The target here is a SnoaL-like polyketide cyclase family protein from Mycobacteriales, and the binder is a 77-residue helical miniprotein. The site poses a mixed chemical problem. Much of it is loop, rich in proline: P40, P43 and P45 in one stretch, P99 and P100 in another. Prolines offer flat, greasy surfaces that suit packing, and a target tryptophan, W54, adds an aromatic one. But the same loops expose backbone polar groups that want hydrogen-bonding partners, and charges sit among them: the acids D39, E44 and E103, and the base R129. A binder has to cover the greasy parts without stranding the polar ones.

Both the structures and the shifts in binding described here come from a computational model that scores predicted interfaces; nothing has been measured in a laboratory.

Target sequence: MSSTTAHLANYPARYFAAWNQRDIDVALAVIADDIEWIDPSLPEPLTDRAGAKWFFESAWAAFPDIVFEPVGQPLVDERLGRVAHEWVMRGNYTGSGFPPGVEPTGNRFELGGCDVWNVDASGRAVRVRAFYDAGDFVRQLGLA

Starting binder sequence: MSRETRENVEFWIEVYAKVFAIKVRKAEEEGDEEGLEDVEERKEIVEEFFKAAGIKRPGFKERIEERAQEILEELRR

A model of the two together, with the target as the first chain:
């Protein structure tokens, strides 16, 4: 395994740890300043670090016990500098923050998905693309 | 704008519109004037939220309000 392949393969664990620790300094350390973040929970992509910070903090406010559990091993595309990893996301909708302006329902959620990251030489994502069923998520949250 | 982004925008317009329409209808049925004011305040929170996230889709709030009114009229029947 090349050092670049190992570098990419280690990224998802750092990303999940950032979410699971709920530490904004850890989270921003894995995200590039000019991040492009595409997520079904966002009407449009985020395009900078301020947006990423807002998204992390809003999610943690709404879901203070959110946890991402990796499924299997990461899938590395070394040539394109990217890595994918399947996950299961769990938590309870007990706080306000996300979706904005919406009251928490107290509902528990559990949802599978996959992220794809493009990672730069310094180990930060320049692009995050999340894939999951937003309709299922919204139904579990009690909003549909 | 990609098809995926367009679909995400439409999806979230519908979610917010439904949430707001239901809250308005409930406040009306209960004669809850504070509930109606709360809905207006929450619409402002949505606007500030997307602005802070760097999401700059023009007319997003207006589309939510238009769709919410359609849903509300259905609920009033």

In the starting model, helix 1 of the binder lies across both loops. Its W12 packs on the target's S41, P43, P99 and V138 and hydrogen-bonds to the backbone of P40, while Y16 covers P99, P100 and V102. Binder E4 pairs with the target's R129, and binder K23 and R42 both pair with the target's E103. Helix 2 brings I45, F49 and F50 to the target's P43, W54 and P100. This design is the first reference, and each trial is compared with the reference of its moment.

Trial 1 is K18E, on helix 1. The lysine makes no steady contact with the target, so the swap mainly reverses a charge near the edge of the interface. Here's what K18E does to this binder: it is predicted to lower affinity, and the reference stays as it was. The new E18 only grazes the target's L143, so its contacts explain little. One possible reason is charge, since a negative side chain is a poorer match than a positive one for a target surface that carries several acids.

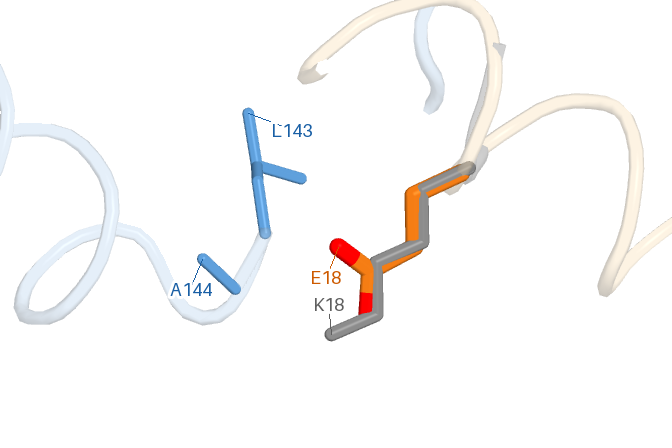
Close-up of K18E, with the old side chain gray, the new one orange, and the target's L143 and A144 blue. Each close-up shows one of several predicted models, with close polar atoms joined by dashes; only those that persist from model to model count as bonds in the text.

Trial 2 is F50Y, on helix 2. The phenylalanine packs on the target's P43, and the swap adds a single hydroxyl to the same ring. Against the reference, the F50Y variant is predicted to win on affinity, and by a large margin, so it becomes the new reference. In the model Y50 still packs on P43 and now also reaches the target's W54 and P100. The likely reason is that tyrosine keeps the aromatic face that prolines favor while tolerating polar surroundings better than phenylalanine does.

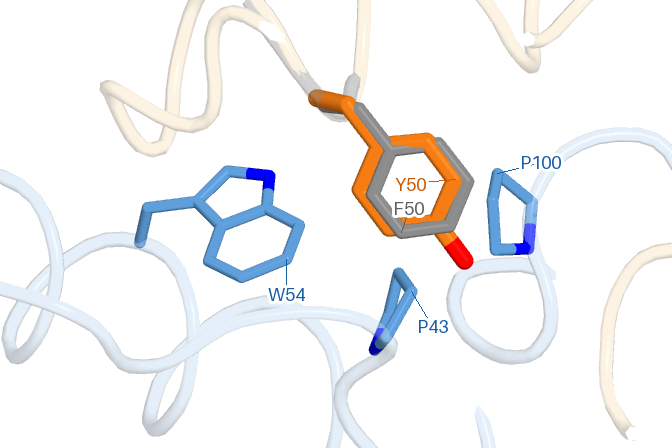
Close-up of F50Y, with the target's P43, W54 and P100 drawn.

Trial 3 makes two swaps together, R57A and Q69E. R57 sits in the loop between helices 2 and 3, where it packs on the target's E44 and forms a salt bridge with it. Q69, on helix 3, has no steady contact with the target. The modeled complex suggests that R57A with Q69E, versus the reference, tightens binding to the target, and the pair is carried forward. A57 now hydrogen-bonds to the target's E44 through its own backbone, while E69 still touches nothing steadily. Giving up a salt bridge would not obviously help, so the contacts don't explain the gain, and the trial can't say which swap deserves the credit.

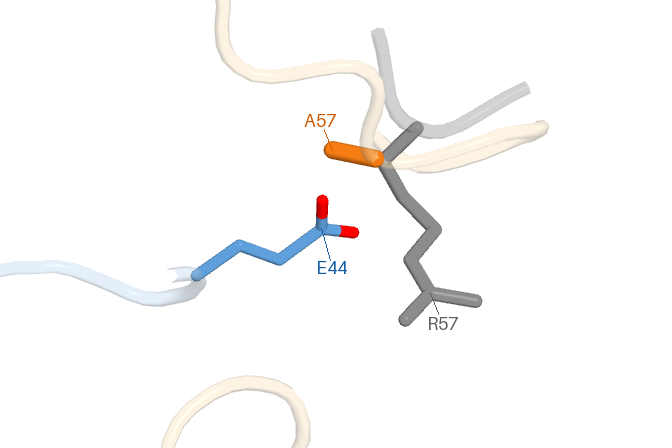
Close-up of R57A, with the target's E44 drawn.

Trial 4 is I45Y, on helix 2. The isoleucine packs on the target's P100 and G101, and the swap puts a much larger aromatic side chain there. Here's what I45Y does to this binder: it is predicted to leave affinity about where it was, so the reference doesn't change. Y45 keeps the packing on P100 but loses G101, and the neighboring binder residue V46 picks up P100 as well. Contacts gained and lost may roughly cancel.

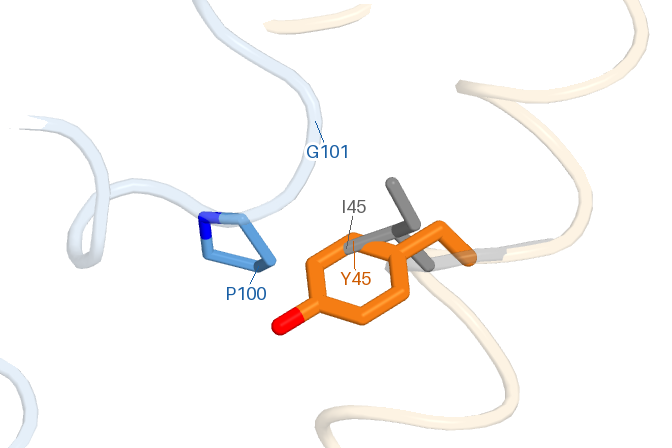
Close-up of I45Y, with the target's P100 and G101 drawn.

Trial 5 pairs E4R with R42V. E4, near the start of helix 1, holds a salt bridge with the target's R129. R42, on helix 2, hydrogen-bonds to the backbone of the target's G101, packs on G101 and E103, and forms a salt bridge with E103. Against the reference, the E4R and R42V variant is predicted to lose on affinity, and heavily; the reference stands. R4 finds other partners, packing on the target's I38 and F131 and hydrogen-bonding to the backbone of A130, while V42 packs only on G101. The likely reason is lost charge pairing at both ends, with R4 now bringing a positive charge toward the positive R129 and V42 unable to answer E103. How the damage divides between the two is unknown.

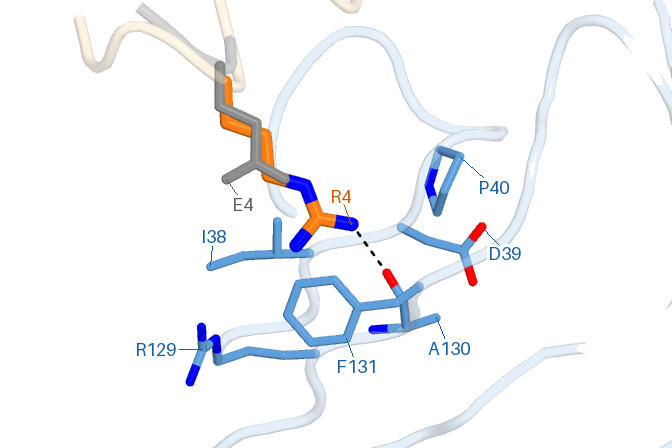
Close-up of E4R, with the target's I38, D39, P40, R129, A130 and F131 drawn.

Trial 6 is P58Y, in the loop just after A57. The proline makes only slight contact with the target's E44. The modeled complex suggests that P58Y, versus the reference, does not noticeably change binding to the target, and the reference is kept. Y58 settles on nothing in particular. A side chain that has little to do with the target before or after the swap would be expected to matter little.

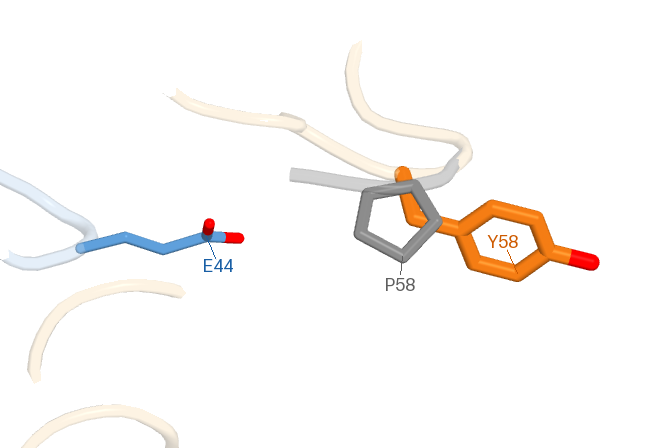
Close-up of P58Y, with the target's E44 drawn.

Trial 7 is F49E, on helix 2. The phenylalanine packs on the target's W54, S58 and P100, and the swap replaces a greasy ring with a charged, flexible side chain. Here's what F49E does to this binder: it is predicted to raise affinity, and the variant becomes the new reference. E49 still packs on W54 and P100, and it hydrogen-bonds to W54 through both its side chain and its backbone. Nearby, the binder's Y50 regains its packing on W54. The likely reason is that this spot suits a polar side chain better than a greasy one, though some packing is lost around it.

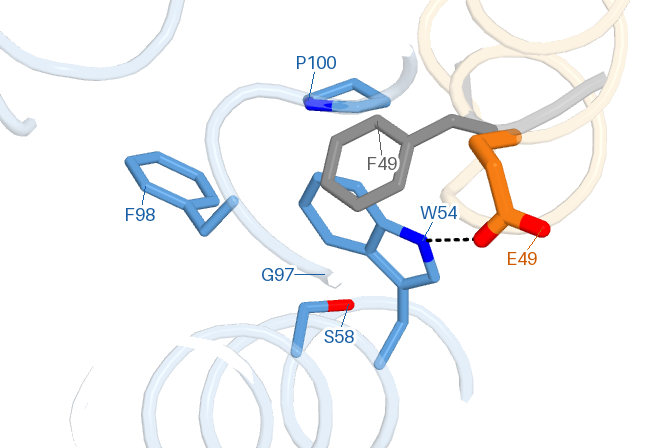
Close-up of F49E, with the target's W54, S58, G97, F98 and P100 drawn.

Trial 8 pairs K18R with R42Q. K18 grazes the target's A144 at most. R42 hydrogen-bonds to the backbone of the target's G101 and packs on G101 and E103. Against the reference, the K18R and R42Q variant is predicted to lose on affinity, so it is set aside. R18 makes no steady contact. Q42 packs on G101 and hydrogen-bonds to E103, but the bond to the G101 backbone is gone. Glutamine is polar but uncharged, so a weaker answer to the acidic E103 is a plausible reason, although K18R may contribute too.

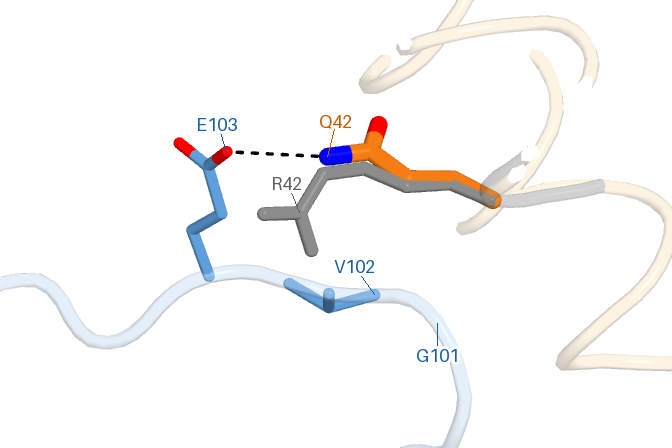
Close-up of R42Q, with the target's G101, V102 and E103 drawn.

Trial 9 pairs W12H with A53L. W12, on helix 1, hydrogen-bonds to the backbone of the target's P40 and packs on S41, P43, P99 and V138. A53, on helix 2, packs on the target's W54. The modeled complex suggests that W12H with A53L, versus the reference, loosens binding to the target, and the reference stays. H12 keeps the bond to P40 and packs on S41, L42 and P43, but P99 and V138 are left uncovered. L53 reaches the target's L46 as well as W54, while the binder's E49 and Y50 lose their packing on W54. Histidine's smaller, more polar ring probably fills the space less well, but the bulkier L53 could share the blame.

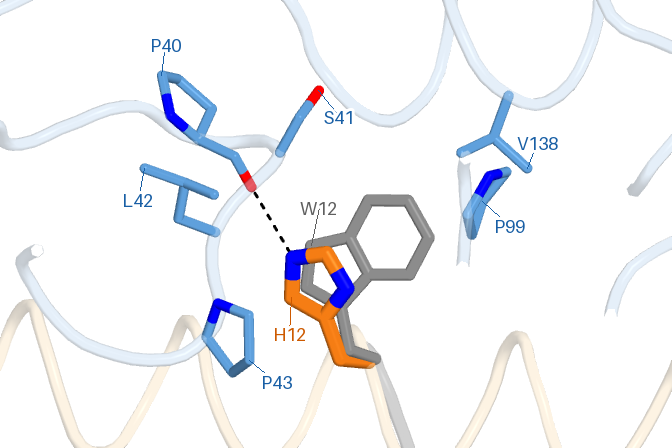
Close-up of W12H, with the target's P40, S41, L42, P43, P99 and V138 drawn.

Trial 10 is I55M, in the loop after helix 2. The isoleucine packs on the target's P43, E44 and L46. Here's what I55M does to this binder: it is predicted to leave affinity about unchanged, and the reference holds. M55 packs on P43 and E44 and trades L46 for L42. One greasy side chain of similar size stands in for another, which probably explains the small effect.

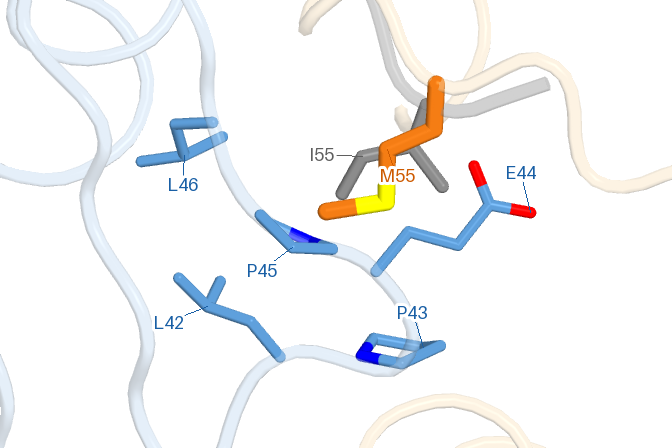
Close-up of I55M, with the target's L42, P43, E44, P45 and L46 drawn.

Trial 11 is P58E, a return to the loop position beside A57. The proline again makes only slight contact with the target's E44, and the swap sets an acid near an acid. Against the reference, the P58E variant is predicted to tie on affinity, or close to it, so nothing is carried forward. E58 touches E44 as lightly as the proline did. With so little contact, even the unfavorable pairing of like charges seems to cost little.

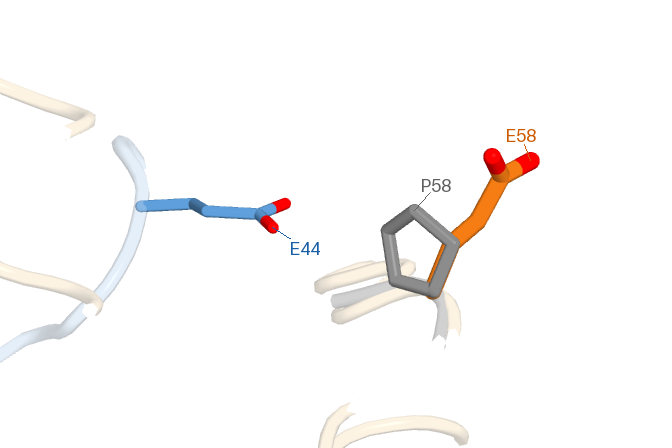
Close-up of P58E, with the target's E44 drawn.

Trial 12 pairs Y16R with Y50L. Y16, on helix 1, packs on the target's P99 and V102 and hydrogen-bonds to the backbone of P100. Y50, on helix 2, packs on P43, W54 and P100. The modeled complex suggests that Y16R with Y50L, versus the reference, greatly loosens binding to the target, and the reference is unchanged. The model can't place R16 or L50 reliably, so their new contacts are unknown. The swaps remove two aromatic rings from a surface built of prolines and a tryptophan, which is the likely reason, but their separate costs can't be told apart.

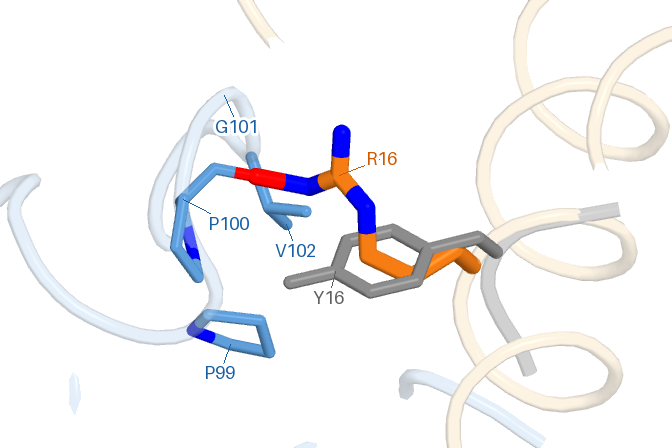
Close-up of Y16R, with the target's P99, P100, G101 and V102 drawn.

Trial 13 is K23M, on helix 1. The lysine forms a salt bridge with the target's E103, and methionine can't replace it. Here's what K23M does to this binder: it is predicted to keep affinity about the same, and the reference stays. M23 makes no steady contact with the target. The salt bridge therefore seems to add little here, perhaps because R42 still sits against the same acid.

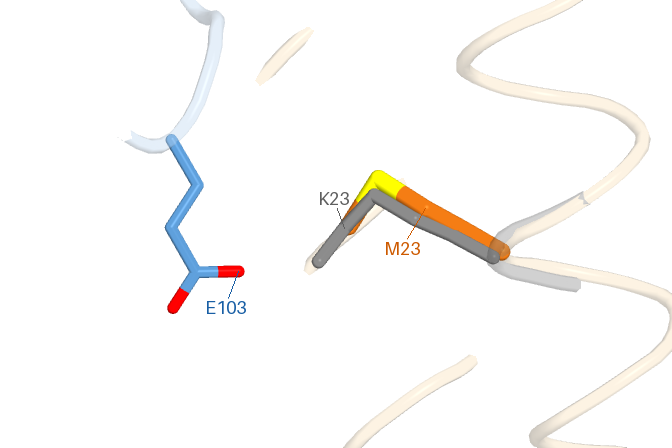
Close-up of K23M, with the target's E103 drawn.

Trial 14 pairs N8D with P58F. N8, on helix 1, packs on the target's P43 and hydrogen-bonds to the backbone of L42. P58 lightly touches the target's E44. Against the reference, the N8D and P58F variant is predicted to lose on affinity, and it is dropped. D8 still packs on P43 but no longer bonds to L42, and F58 touches E44 no more firmly than the proline did. The lost hydrogen bond, along with a new negative charge near the target's acids, is a likely reason, though the part played by F58 isn't isolated.

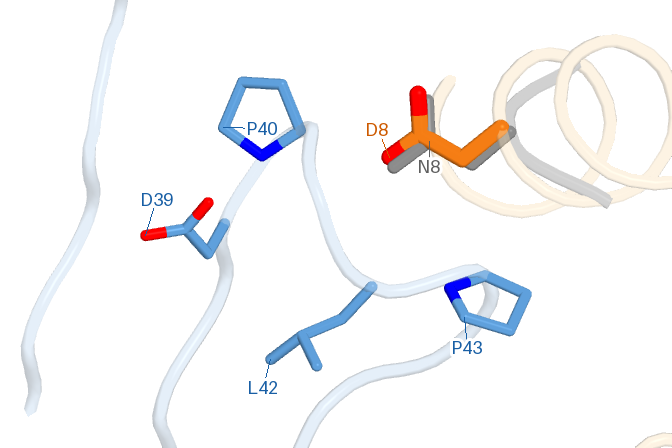
Close-up of N8D, with the target's D39, P40, L42 and P43 drawn.

Trial 15 is V9L, on helix 1. The valine packs on the target's P43, and the swap lengthens a greasy side chain slightly. The modeled complex suggests that V9L, versus the reference, leaves binding to the target about unchanged, and the reference is kept. L9 makes only passing contact with P43, while the binder's N8 gains a hydrogen bond to the backbone of D39. That gain may offset the weaker packing.

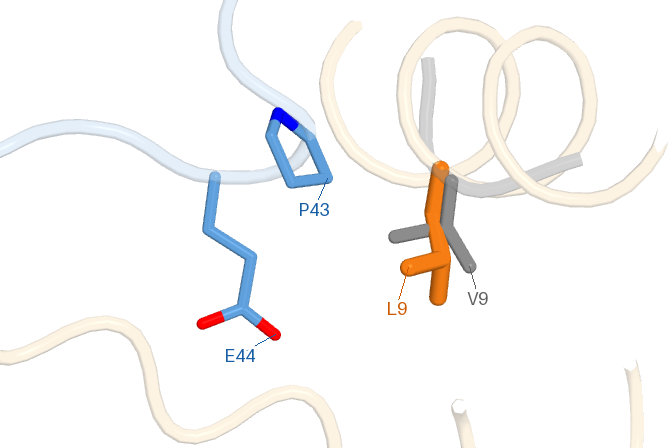
Close-up of V9L, with the target's P43 and E44 drawn.

Trial 16 is E49K, on helix 2. The glutamate packs on the target's W54 and P100 and hydrogen-bonds to W54 through both side chain and backbone. The swap reverses its charge. Here's what E49K does to this binder: it is predicted to hold affinity about level, so the reference stays. K49 packs on P100 alone, with the W54 contacts gone. Those hydrogen bonds are therefore unlikely to be essential, and being polar may matter more at this position than the sign of the charge.

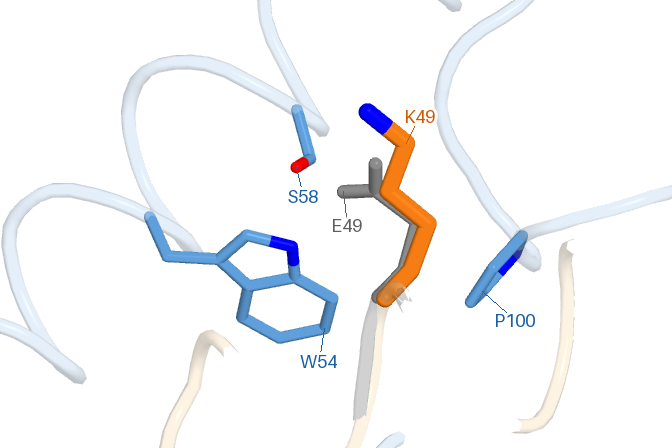
Close-up of E49K, with the target's W54, S58 and P100 drawn.

Trial 17 pairs R42H with E49F. R42 hydrogen-bonds to the backbone of the target's G101 and packs on G101 and E103. E49 makes the W54 and P100 contacts just described. Against the reference, the R42H and E49F variant is predicted to lose on affinity by a wide margin, and it is not adopted. H42 keeps both contacts with G101 but leaves E103, and the binder's K23 loses its salt bridge with that acid too. F49 packs more widely, on W54, S58, F98 and P100, and keeps only its backbone bond to W54. More packing doesn't rescue the design. The weaker response to E103 and the return of a greasy ring at position 49 are both plausible causes, and the trial doesn't separate them.

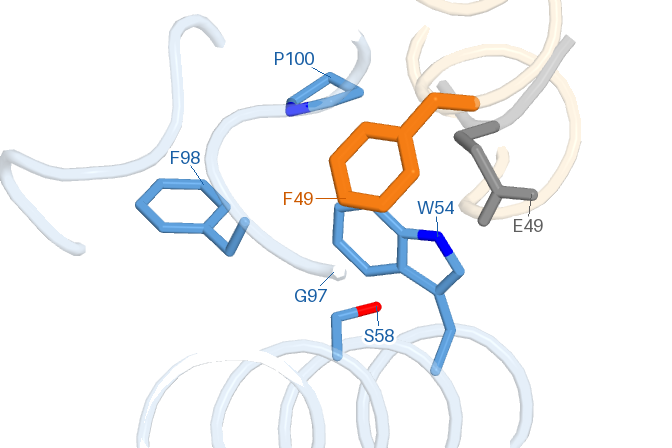
Close-up of E49F, with the target's W54, S58, G97, F98 and P100 drawn.

The best design overall is the reference that emerged from trial 7. It carries F49E, F50Y, R57A and Q69E, and it is predicted to bind far better than the starting design.

Final binder sequence: MSRETRENVEFWIEVYAKVFAIKVRKAEEEGDEEGLEDVEERKEIVEEEYKAAGIKAPGFKERIEERAEEILEELRR

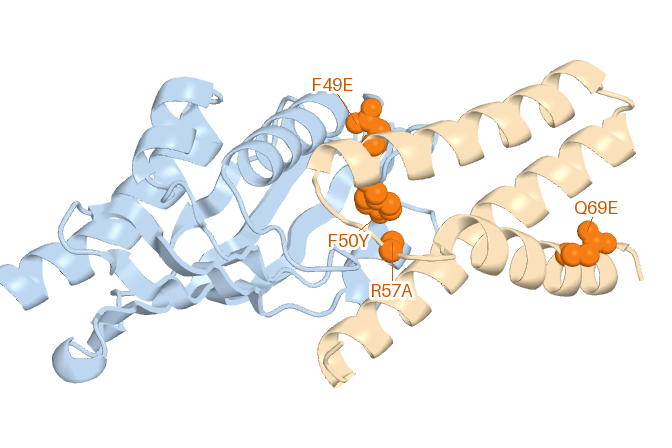
The whole final complex, with the target pale blue, the binder pale orange, and the side chains that differ from the start shown as orange spheres.

What does this target want from a binder? The predictions favor aromatic side chains over the proline loops, chosen with polarity in mind. Position 50 is the clearest case: tyrosine beats phenylalanine there on its own. Tyrosine at 16 and tryptophan at 12 look valuable as well, since replacing either goes with a loss, but only in trials that also change another residue. Position 49, close by, favors a polar side chain. Glutamate improves on phenylalanine, lysine does about as well as glutamate, and going back to phenylalanine is part of a heavy loss.

Charge and hydrogen bonding need the same care. Arginine at 42, facing the target's G101 and E103, looks worth keeping: valine, glutamine and histidine all appear in losing designs, though always beside a second swap. Glutamate at 4, opposite R129, and asparagine at 8, near the L42 backbone, have similar but equally shared support. Position 18 favors lysine over glutamate even without a steady contact. The salt bridge from position 23 to E103, by contrast, appears dispensable.

Other positions are forgiving. Greasy side chains of different sizes serve about equally at 9 and 55, position 45 accepts isoleucine or tyrosine, and 58 takes proline, tyrosine or glutamate with little effect. Alanine at 57 comes with a gain, but Q69E arrives with it. The predictions advise against adding acids near the target's own acids at the interface, stripping aromatics from the proline loops, and assuming that more packing or one more salt bridge must mean tighter binding.